Designing a minibinder against a bacterial DNA repair methyltransferase

The target is a bacterial methylated-DNA--[protein]-cysteine S-methyltransferase, an enzyme that repairs DNA by moving a stray methyl group onto its own cysteine.

Target sequence: MTLLLETEIENYFKGELKEFSIPLDLTGTPFQQKVWRILQQIPYGKTISYKEQAQKYGDNKAIRAIASANGKNKISIIIPCHRVIGSDGNLIGYAGGIWRKKKLLELEQNTINYQTKLF

The site includes a target helix bearing hydrophobic L5, I9 and F13 beside acidic E6 and E10, two loops around I22 to L26 and K74 to I78, and a helix carrying W99 and R100.

The binder has 94 residues and meets this site mainly through its third and fourth helices.

Starting design: QPPPKPLSDAERAELEAELRKAKETGSGSEAEFAAVVARETGLSPEREALLQRLIRRAVRGYLEGQRVTMSKEELKEFRIFLALEFYEIIDAVR

Computed backbone of the complex, before any changes:
Amino acid sequence: MTLLLETEIENYFKGELKEFSIPLDLTGTPFQQKVWRILQQIPYGKTISYKEQAQKYGDNKAIRAIASANGKNKISIIIPCHRVIGSDGNLIGYAGGIWRKKKLLELEQNTINYQTKLF
Amino acid sequence: QPPPKPLSDAERAELEAELRKAKETGSGSEAEFAAVVARETGLSPEREALLQRLIRRAVRGYLEGQRVTMSKEELKEFRIFLALEFYEIIDAVR
């Protein structure tokens, strides 16, 4: 199990892994678990808005609760909470976590586009 | 010994503060940051070693895959980010 984790982490940062296969034990409320399962559906290199996440959840009025559940995701990177962005589509709007989310998104986009140095 | 418990939001903030102190006063190596995490959270020696390897392999993968260099300060920041992200992952996968 640990060798698989180490290998997939290295390959993710290398840009060679698009989907993690390591089994996860996600402990949380049924609401949180549903929110996190929606995160897992966002493809590598793609993003959705919080509004889109709420639509997928089935309750457009739950945006704040969904954002809170995203922030309680304890398995960052593997559960891709970095792939949810502000409703205006702006990548630089992530208060407190802007460096982390920006770098992960740029890594994924660089893999897709063969673009610039990110770090 | 029982496995370490997940950190509260307050404990996570305290861990980040300790990592940033180590950044300012130490070498900023993956071993140093893994040792800070182990001290603050009670990781076993085996989990500390795993955390150190995860940080090292993530840095290696990034530098090789993106064919870039990083300054000493950028590496320290990246390692702090990795320590905070990976501590929870090793707790989740046992």
């Amino acid at each position: 199990m640990t060798l698989l984790l180490e290998t997939e982490i290295e390959n993710y940062f290398k840009g060679e892994l698009k989907e993690f296969s390591i089994p996860l034990d996600l402990t949380g409320t049924p609401f949180q678990q549903k929110v996190w399962r929606i995160l897992q559906q966002i493809p590598y290199g793609k993003t959705i808005s919080y509004k889109e996440q709420a639509q997928k959840y089935g309750d457009n009025k739950a945006i704040r609760a969904i954002a809170s559940a995203n922030g309680k995701n304890k398995i960052s990177i593997i559960i891709p909470c970095h792939r949810v962005i502000g409703s205006d589509g702006n990548l630089i709007g992530y208060a407190g976590g802007i460096w982390r989310k920006k770098k992960l998104l740029e890594l994924e986009q660089n893999t897709i586009n063969y673009q610039t140095k990110l770090f | 010994q029982p496995p370490p418990k997940p950190l509260s939001d307050a404990e996570r903030a305290e861990l980040e503060a300790e990592l940033r102190k180590a950044k300012e006063t130490g070498s900023g190596s993956e071993a140093e940051f893994a040792a800070v995490v182990a001290r603050e959270t009670g990781l076993s020696p085996e989990r500390e070693a795993l955390l150190q390897r995860l940080i090292r392999r993530a840095v290696r993968g990034y530098l090789e895959g993106q064919r870039v260099t990083m300054s000493k300060e950028e590496l320290k920041e990246f390692r702090i980010f990795l320590a905070l992200e990976f501590y929870e992952i090793i707790d989740a996968v046992r």

All structures and binding effects here are computed predictions, and none has been measured. Each step applies three binder mutations to the baseline, the best design so far. Target residues are labelled as such, and all others belong to the binder.

Step 1 is R57E + A58I + F86L, and predicted binding is about unchanged. In helix 3, R57 gives up salt bridges to target E6 and E10, leaving a glutamate near like charge. I58 extends from target F13 to I9 and E10, while L86 keeps target I9 but loses F13. Gains and losses may cancel, and the starting design remains the baseline.

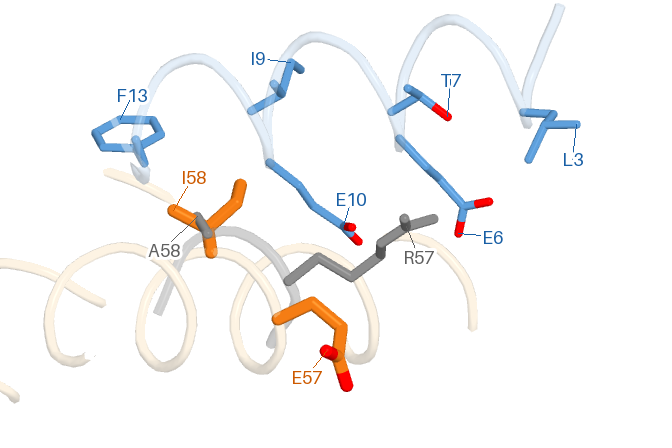
R57E and A58I near target E6, I9, E10 and F13, with old side chains gray, new ones orange and target residues blue. Dashes in these pictures mark polar contacts in a single prediction; the discussion ignores those that don't recur across predictions.

With L50E + E85K + F86H in step 2, predicted binding is much weaker. E50 loses packing on target E6. In helix 4, K85 forfeits a hydrogen bond to target S76 and a salt bridge to target R100, and the more polar H86 leaves target I9 and F13. The binder shifts, plausibly because polar and hydrophobic contacts fail together.

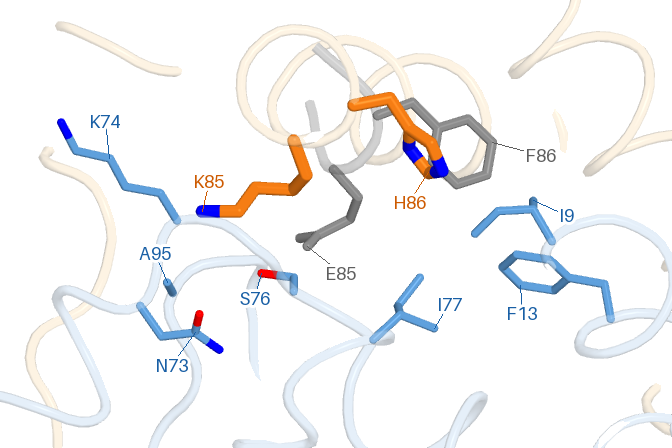
E85K and F86H with target I9, F13, S76 and I77.

Step 3, Q66N + F81W + D91R, is predicted to stabilize the complex. W81 packs on target R100 and L104 as phenylalanine did, but no longer on W99. N66 and R91 only graze the target. Elsewhere, Y62 gains target F13 and D9 pairs with target K74, while E85 loses its salt bridge. No single mutation clearly explains the gain, and all three enter the baseline.

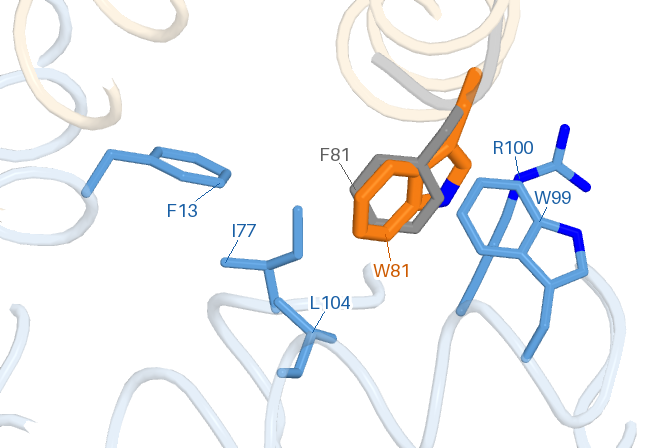
F81W among target W99, R100 and L104.

R60A + F78V + F86Y, step 4, is expected to hurt. A60 drops a marginal contact with target E10, and the smaller V78 moves from target F13 to W99. Y86 still packs on target I9, but its added hydroxyl may sit poorly in these hydrophobic surroundings. The baseline stays.

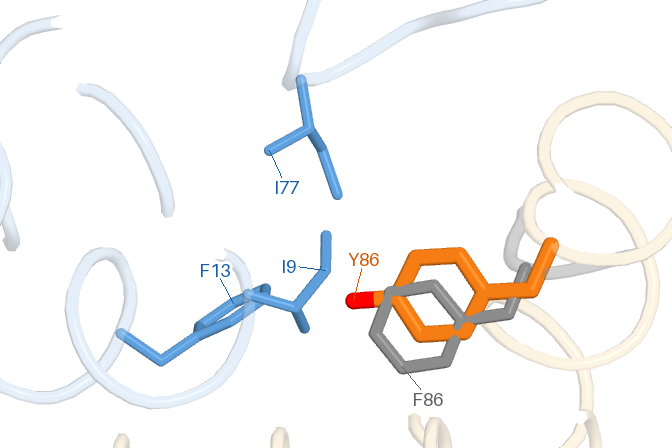
F86Y beside target I9, F13 and I77.

Step 5 brings R57K + Y62F + F78L, with little change in predicted binding. Lysine preserves both salt bridges to target E6 and E10, and F62 adds target K103 and L104 to its packing on F13 and L107. L78 trades target F13 for W99, so that trade alone probably does not explain step 4. Nothing is carried forward.

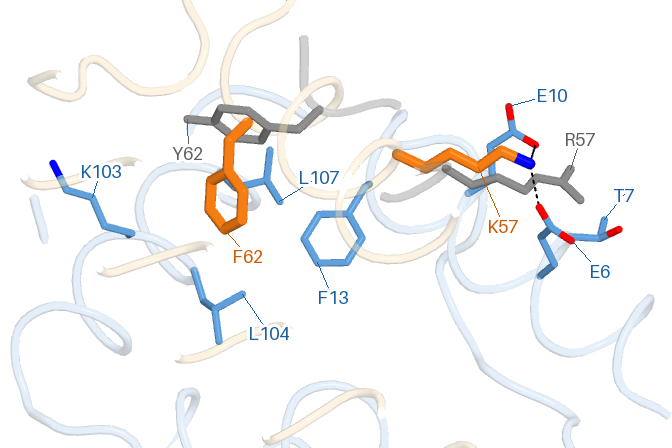
R57K and Y62F with target E6, E10, F13 and L107.

In step 6, R60Y + F86Y + V93M is predicted to diminish binding. Y60 has no steady contact, Y86 now only brushes target I9, and M93, near the binder's end, packs on target L5 and I22 just as valine did. The binder shifts and R53 loses packing on target E6. The mutation shared with step 4, F86Y, is a suspect.

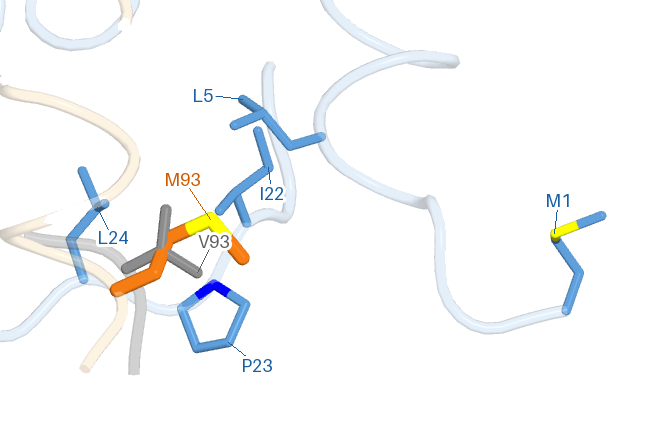
V93M next to target L5 and I22.

Step 7, G61D + I89L + R94Y, is predicted to destabilize the complex severely. L89 adds target I9 and I75 to its contacts with L5 and I78. However, D61 places a negative charge beside target E10, and Y94 loses hydrogen bonds to the backbone of target P23 and L24. Helix 3 also loses packing on target L5 and E6, so repulsion or crowding may outweigh the new contacts.

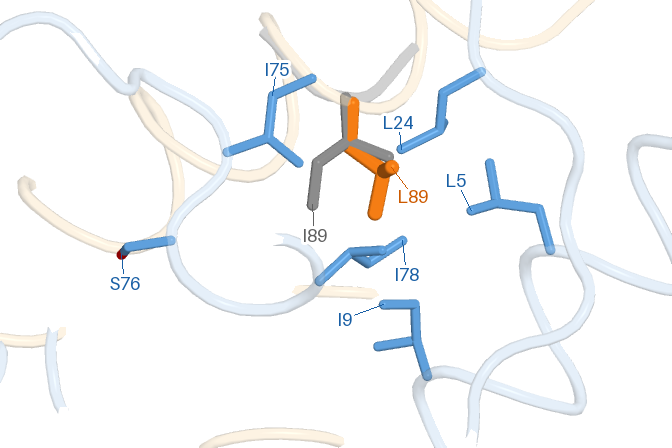
I89L among target L5, I9, I75 and I78.

For step 8, L54V + A58L + E85Q, predicted binding is reduced. In helix 3, the shorter V54 keeps target E6 but cannot reach L5 and I9, and L58 moves from target F13 to E10. Q85 retains a hydrogen bond to target S76 but leaves I77. The binder shifts and R53 loses its salt bridge, perhaps because the hydrophobic fit has loosened.

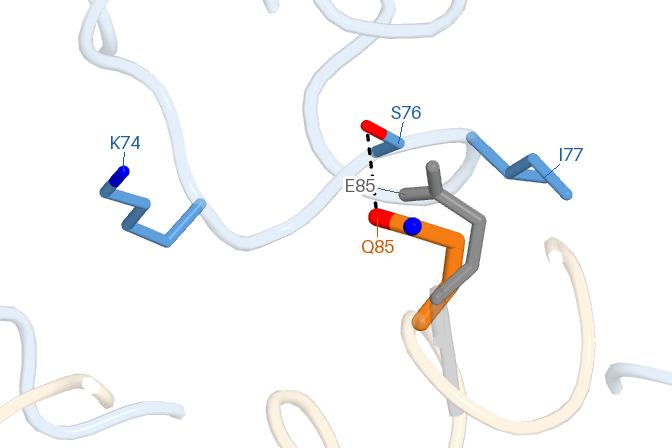
E85Q near target K74, S76 and I77.

L50I + G65P + R94Q in step 9 leaves predicted binding about where it was. I50 keeps target T2 but not E6, P65 loses a faint touch on target K14, and Q94 lets go of target P23 to D25. These contacts appear dispensable, which points suspicion in step 7 toward G61D or I89L. The baseline holds.

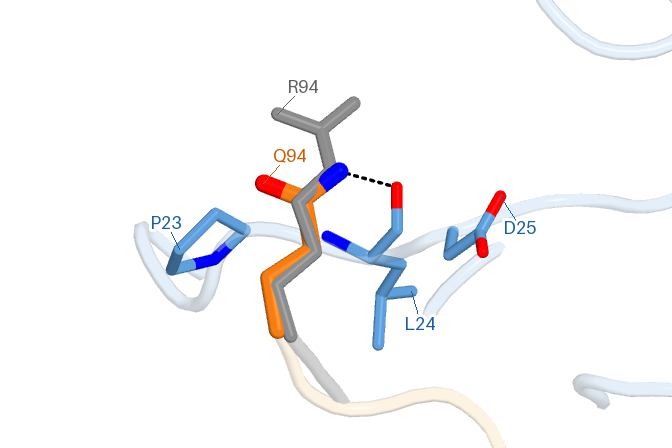
R94Q by target P23, L24 and D25.

Step 10 tries L54F + L82E + E85F, and predicted binding is weaker. F54 touches the same target L5, E6 and I9 as leucine. E82 puts a carboxylate where leucine packed on target F13, and nearly loses that contact. F85 packs on target S76 but cannot offer a side-chain hydrogen bond. Either mismatch in polarity could be costly.

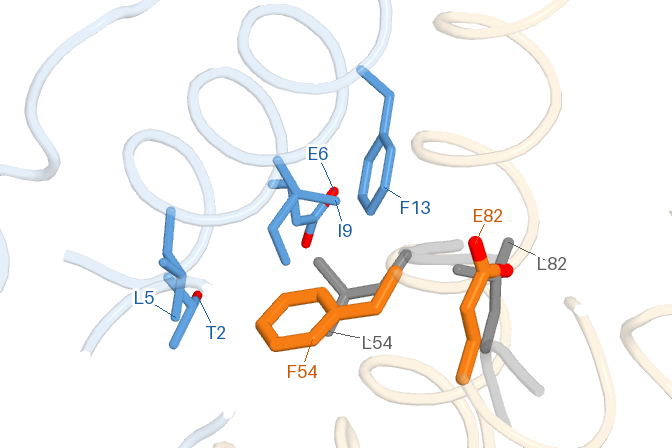
L54F and L82E with target L5, E6, I9 and F13.

Predicted binding hardly moves in step 11, A10K + F33Y + W81F. Positions 10 and 33, in the first two helices, make no steady target contact before or after. F81 regains target W99 while keeping R100 and L104, which suggests that either ring serves here. The baseline keeps W81.

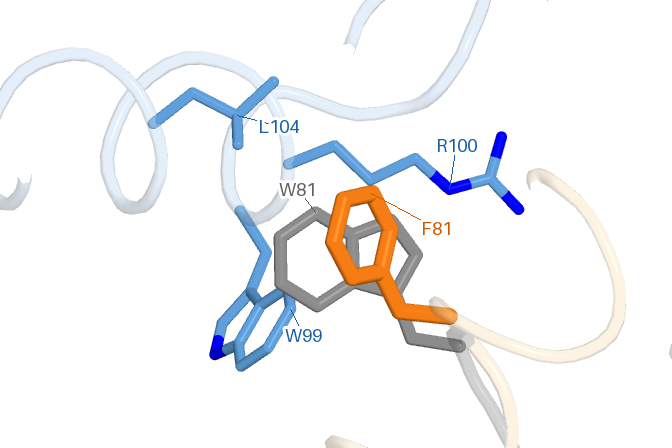
W81F with target W99, R100 and L104.

Step 12, Q1S + W81F + I89T, is predicted to boost binding. S1 makes no steady contact, F81 packs on target I77 and R100, and the smaller T89 keeps target L5 but releases I78. E85 gains a hydrogen bond to the backbone of target S76, and F86 reaches target I77. Both gains also appeared in step 11, so they cannot be the whole explanation. I89T may ease the fit, though it is not tested alone. This design becomes the baseline.

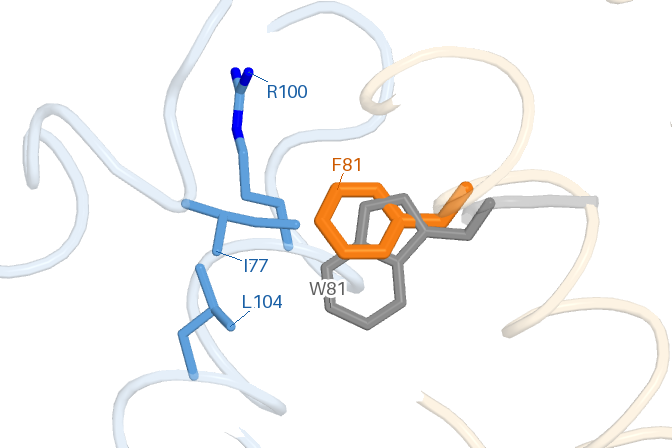
W81F with target I77, R100 and L104.

R57N + F81H + V93I, step 13, is expected to hurt. N57 replaces the salt bridges to target E6 and E10 with a hydrogen bond to the E6 backbone. H81 leaves target I77 and R100 for W99, and I93 loses target M1. Since step 1 tolerated losing those bridges, the more polar ring at 81 or the extra bulk at 93 may matter more.

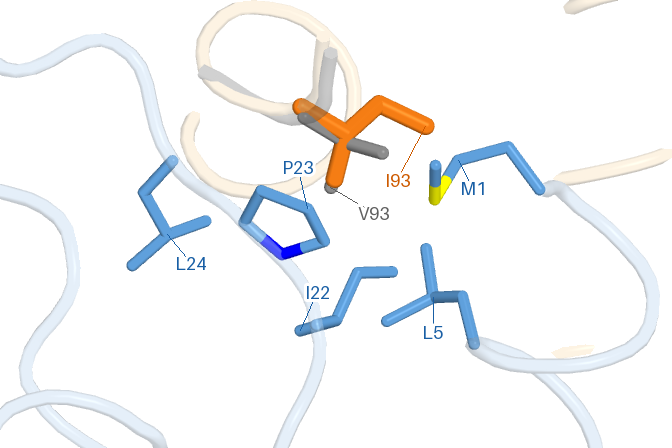
V93I beside target M1, L5 and I22.

In step 14, N66V + E85Q + A92F, predicted binding is sharply reduced. V66 loses only glancing contacts, but Q85 loses both hydrogen bonds to target S76. At the end of helix 4, F92 packs on target K74 and I75 and gives up alanine's backbone hydrogen bond to target D25. R94 loses its bond to target P23 too, suggesting that the binder's tail is displaced.

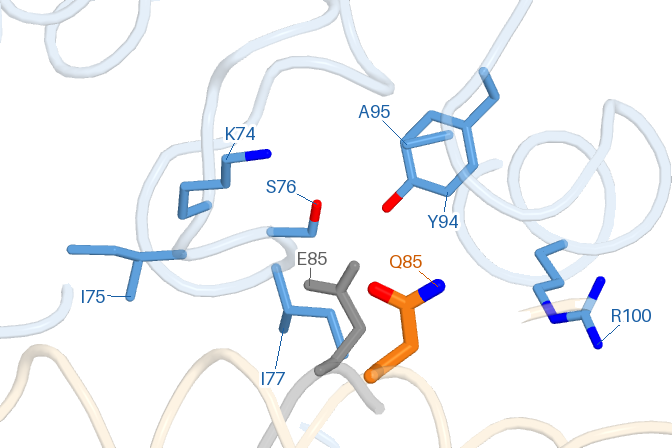
E85Q near target K74, S76, I77 and R100.

Step 15 combines A58Y + L82V + A92I and is predicted to destabilize the complex greatly. Y58 reaches target I77 as well as F13, but both V82 and F78 lose target F13. I92 packs on target I75 and, like F92, loses the bond to target D25. The large tyrosine may crowd its neighbours away from the target's aromatic ring.

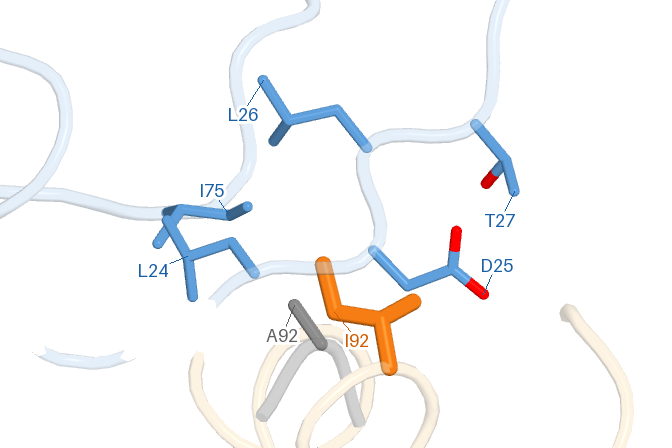
A92I between target D25 and I75.

After E64V + E77D + R94I in step 16, predicted binding is essentially unchanged. V64 removes a like charge near target E10, and D77 loses target W99. I94 exchanges a salt bridge to target D25 for packing along P23 to D25, while keeping the backbone bond to P23. These positions seem permissive, and the baseline stays.

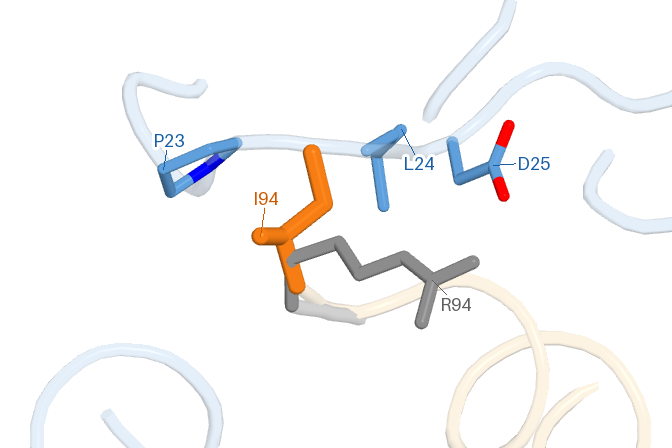
R94I along target P23, L24 and D25.

Step 17, R60K + E74K + F81Y, is predicted to diminish binding. K60 keeps the salt bridge to target E10, and K74 in the binder makes only a glancing contact. Y81 still packs on target I77 and R100, yet E85 loses its bond to the target S76 backbone and F86 loses target I77. The added hydroxyl may disturb how helix 4 meets this loop.

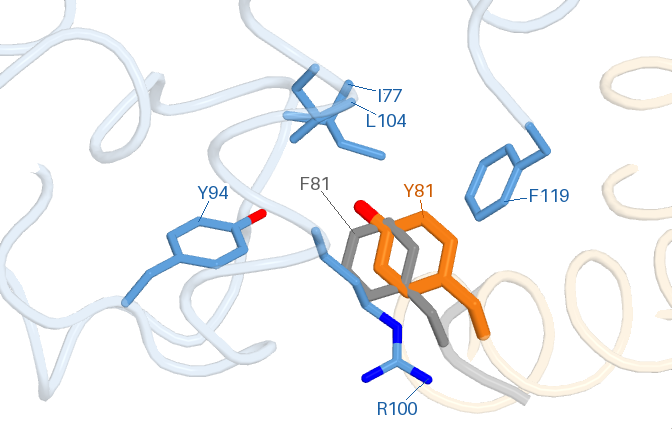
F81Y with target I77, R100 and L104.

With L54M + F78A + F81Y in step 18, predicted binding is weaker. M54 retains target L5, E6 and I9, but A78 loses target F13 and W99, and Y81 keeps only target R100. E85 and F86 suffer the same losses as in step 17, which casts suspicion on tyrosine, although the shrunken position 78 may contribute.

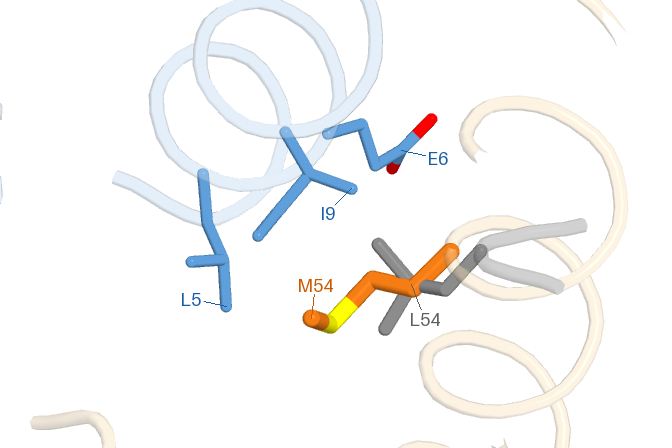
L54M against target L5, E6 and I9.

Step 19 is R60S + A92M + R94M, and predicted binding is much the same. S60 and M94 give up salt bridges to target E10 and D25, respectively, though M94 packs along target P23 to D25. M92 reaches target I75 while preserving the backbone bond to D25, perhaps because it is more flexible than phenylalanine or isoleucine. The baseline stays.

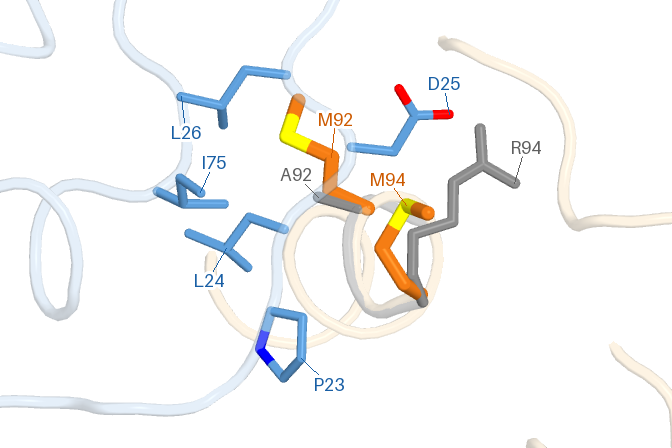
R94M and A92M with target P23, D25 and I75.

The best design overall comes from step 12. It differs from the start by Q1S + Q66N + I89T + D91R, with position 81 back to phenylalanine. Its predicted binding is improved over the start, and its interface is modelled with confidence.

Final design: SPPPKPLSDAERAELEAELRKAKETGSGSEAEFAAVVARETGLSPEREALLQRLIRRAVRGYLEGNRVTMSKEELKEFRIFLALEFYETIRAVR

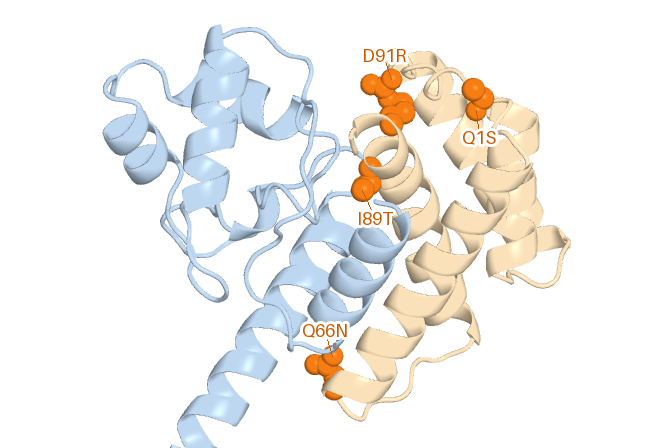
The final complex, with the target pale blue, the binder pale orange and side chains that differ from the start as orange spheres.

Because the mutations come in groups, preferences at single positions are inferences. The predictions favor a close hydrophobic fit over target L5, I9 and F13: leucine at binder positions 54 and 82, alanine or isoleucine at 58, and phenylalanine or leucine at 78 and 86. They favor phenylalanine or tryptophan at 81 against target R100, and glutamate at 85 hydrogen bonding to target S76. Near the binder's end, they favor threonine at 89 and valine at 93 on target L5, with alanine or methionine at 92 preserving the backbone bond to target D25.

R53 and R57 complement target E6 and E10, though the salt bridges from 57, 60 and 94 can each be lost with little predicted cost. The substitutions to avoid, on these predictions, are tyrosine or histidine at 81 and 86, acids at 50, 61 and 82, any of the tested replacements for L54 or E85, and rigid or branched bulk at 92.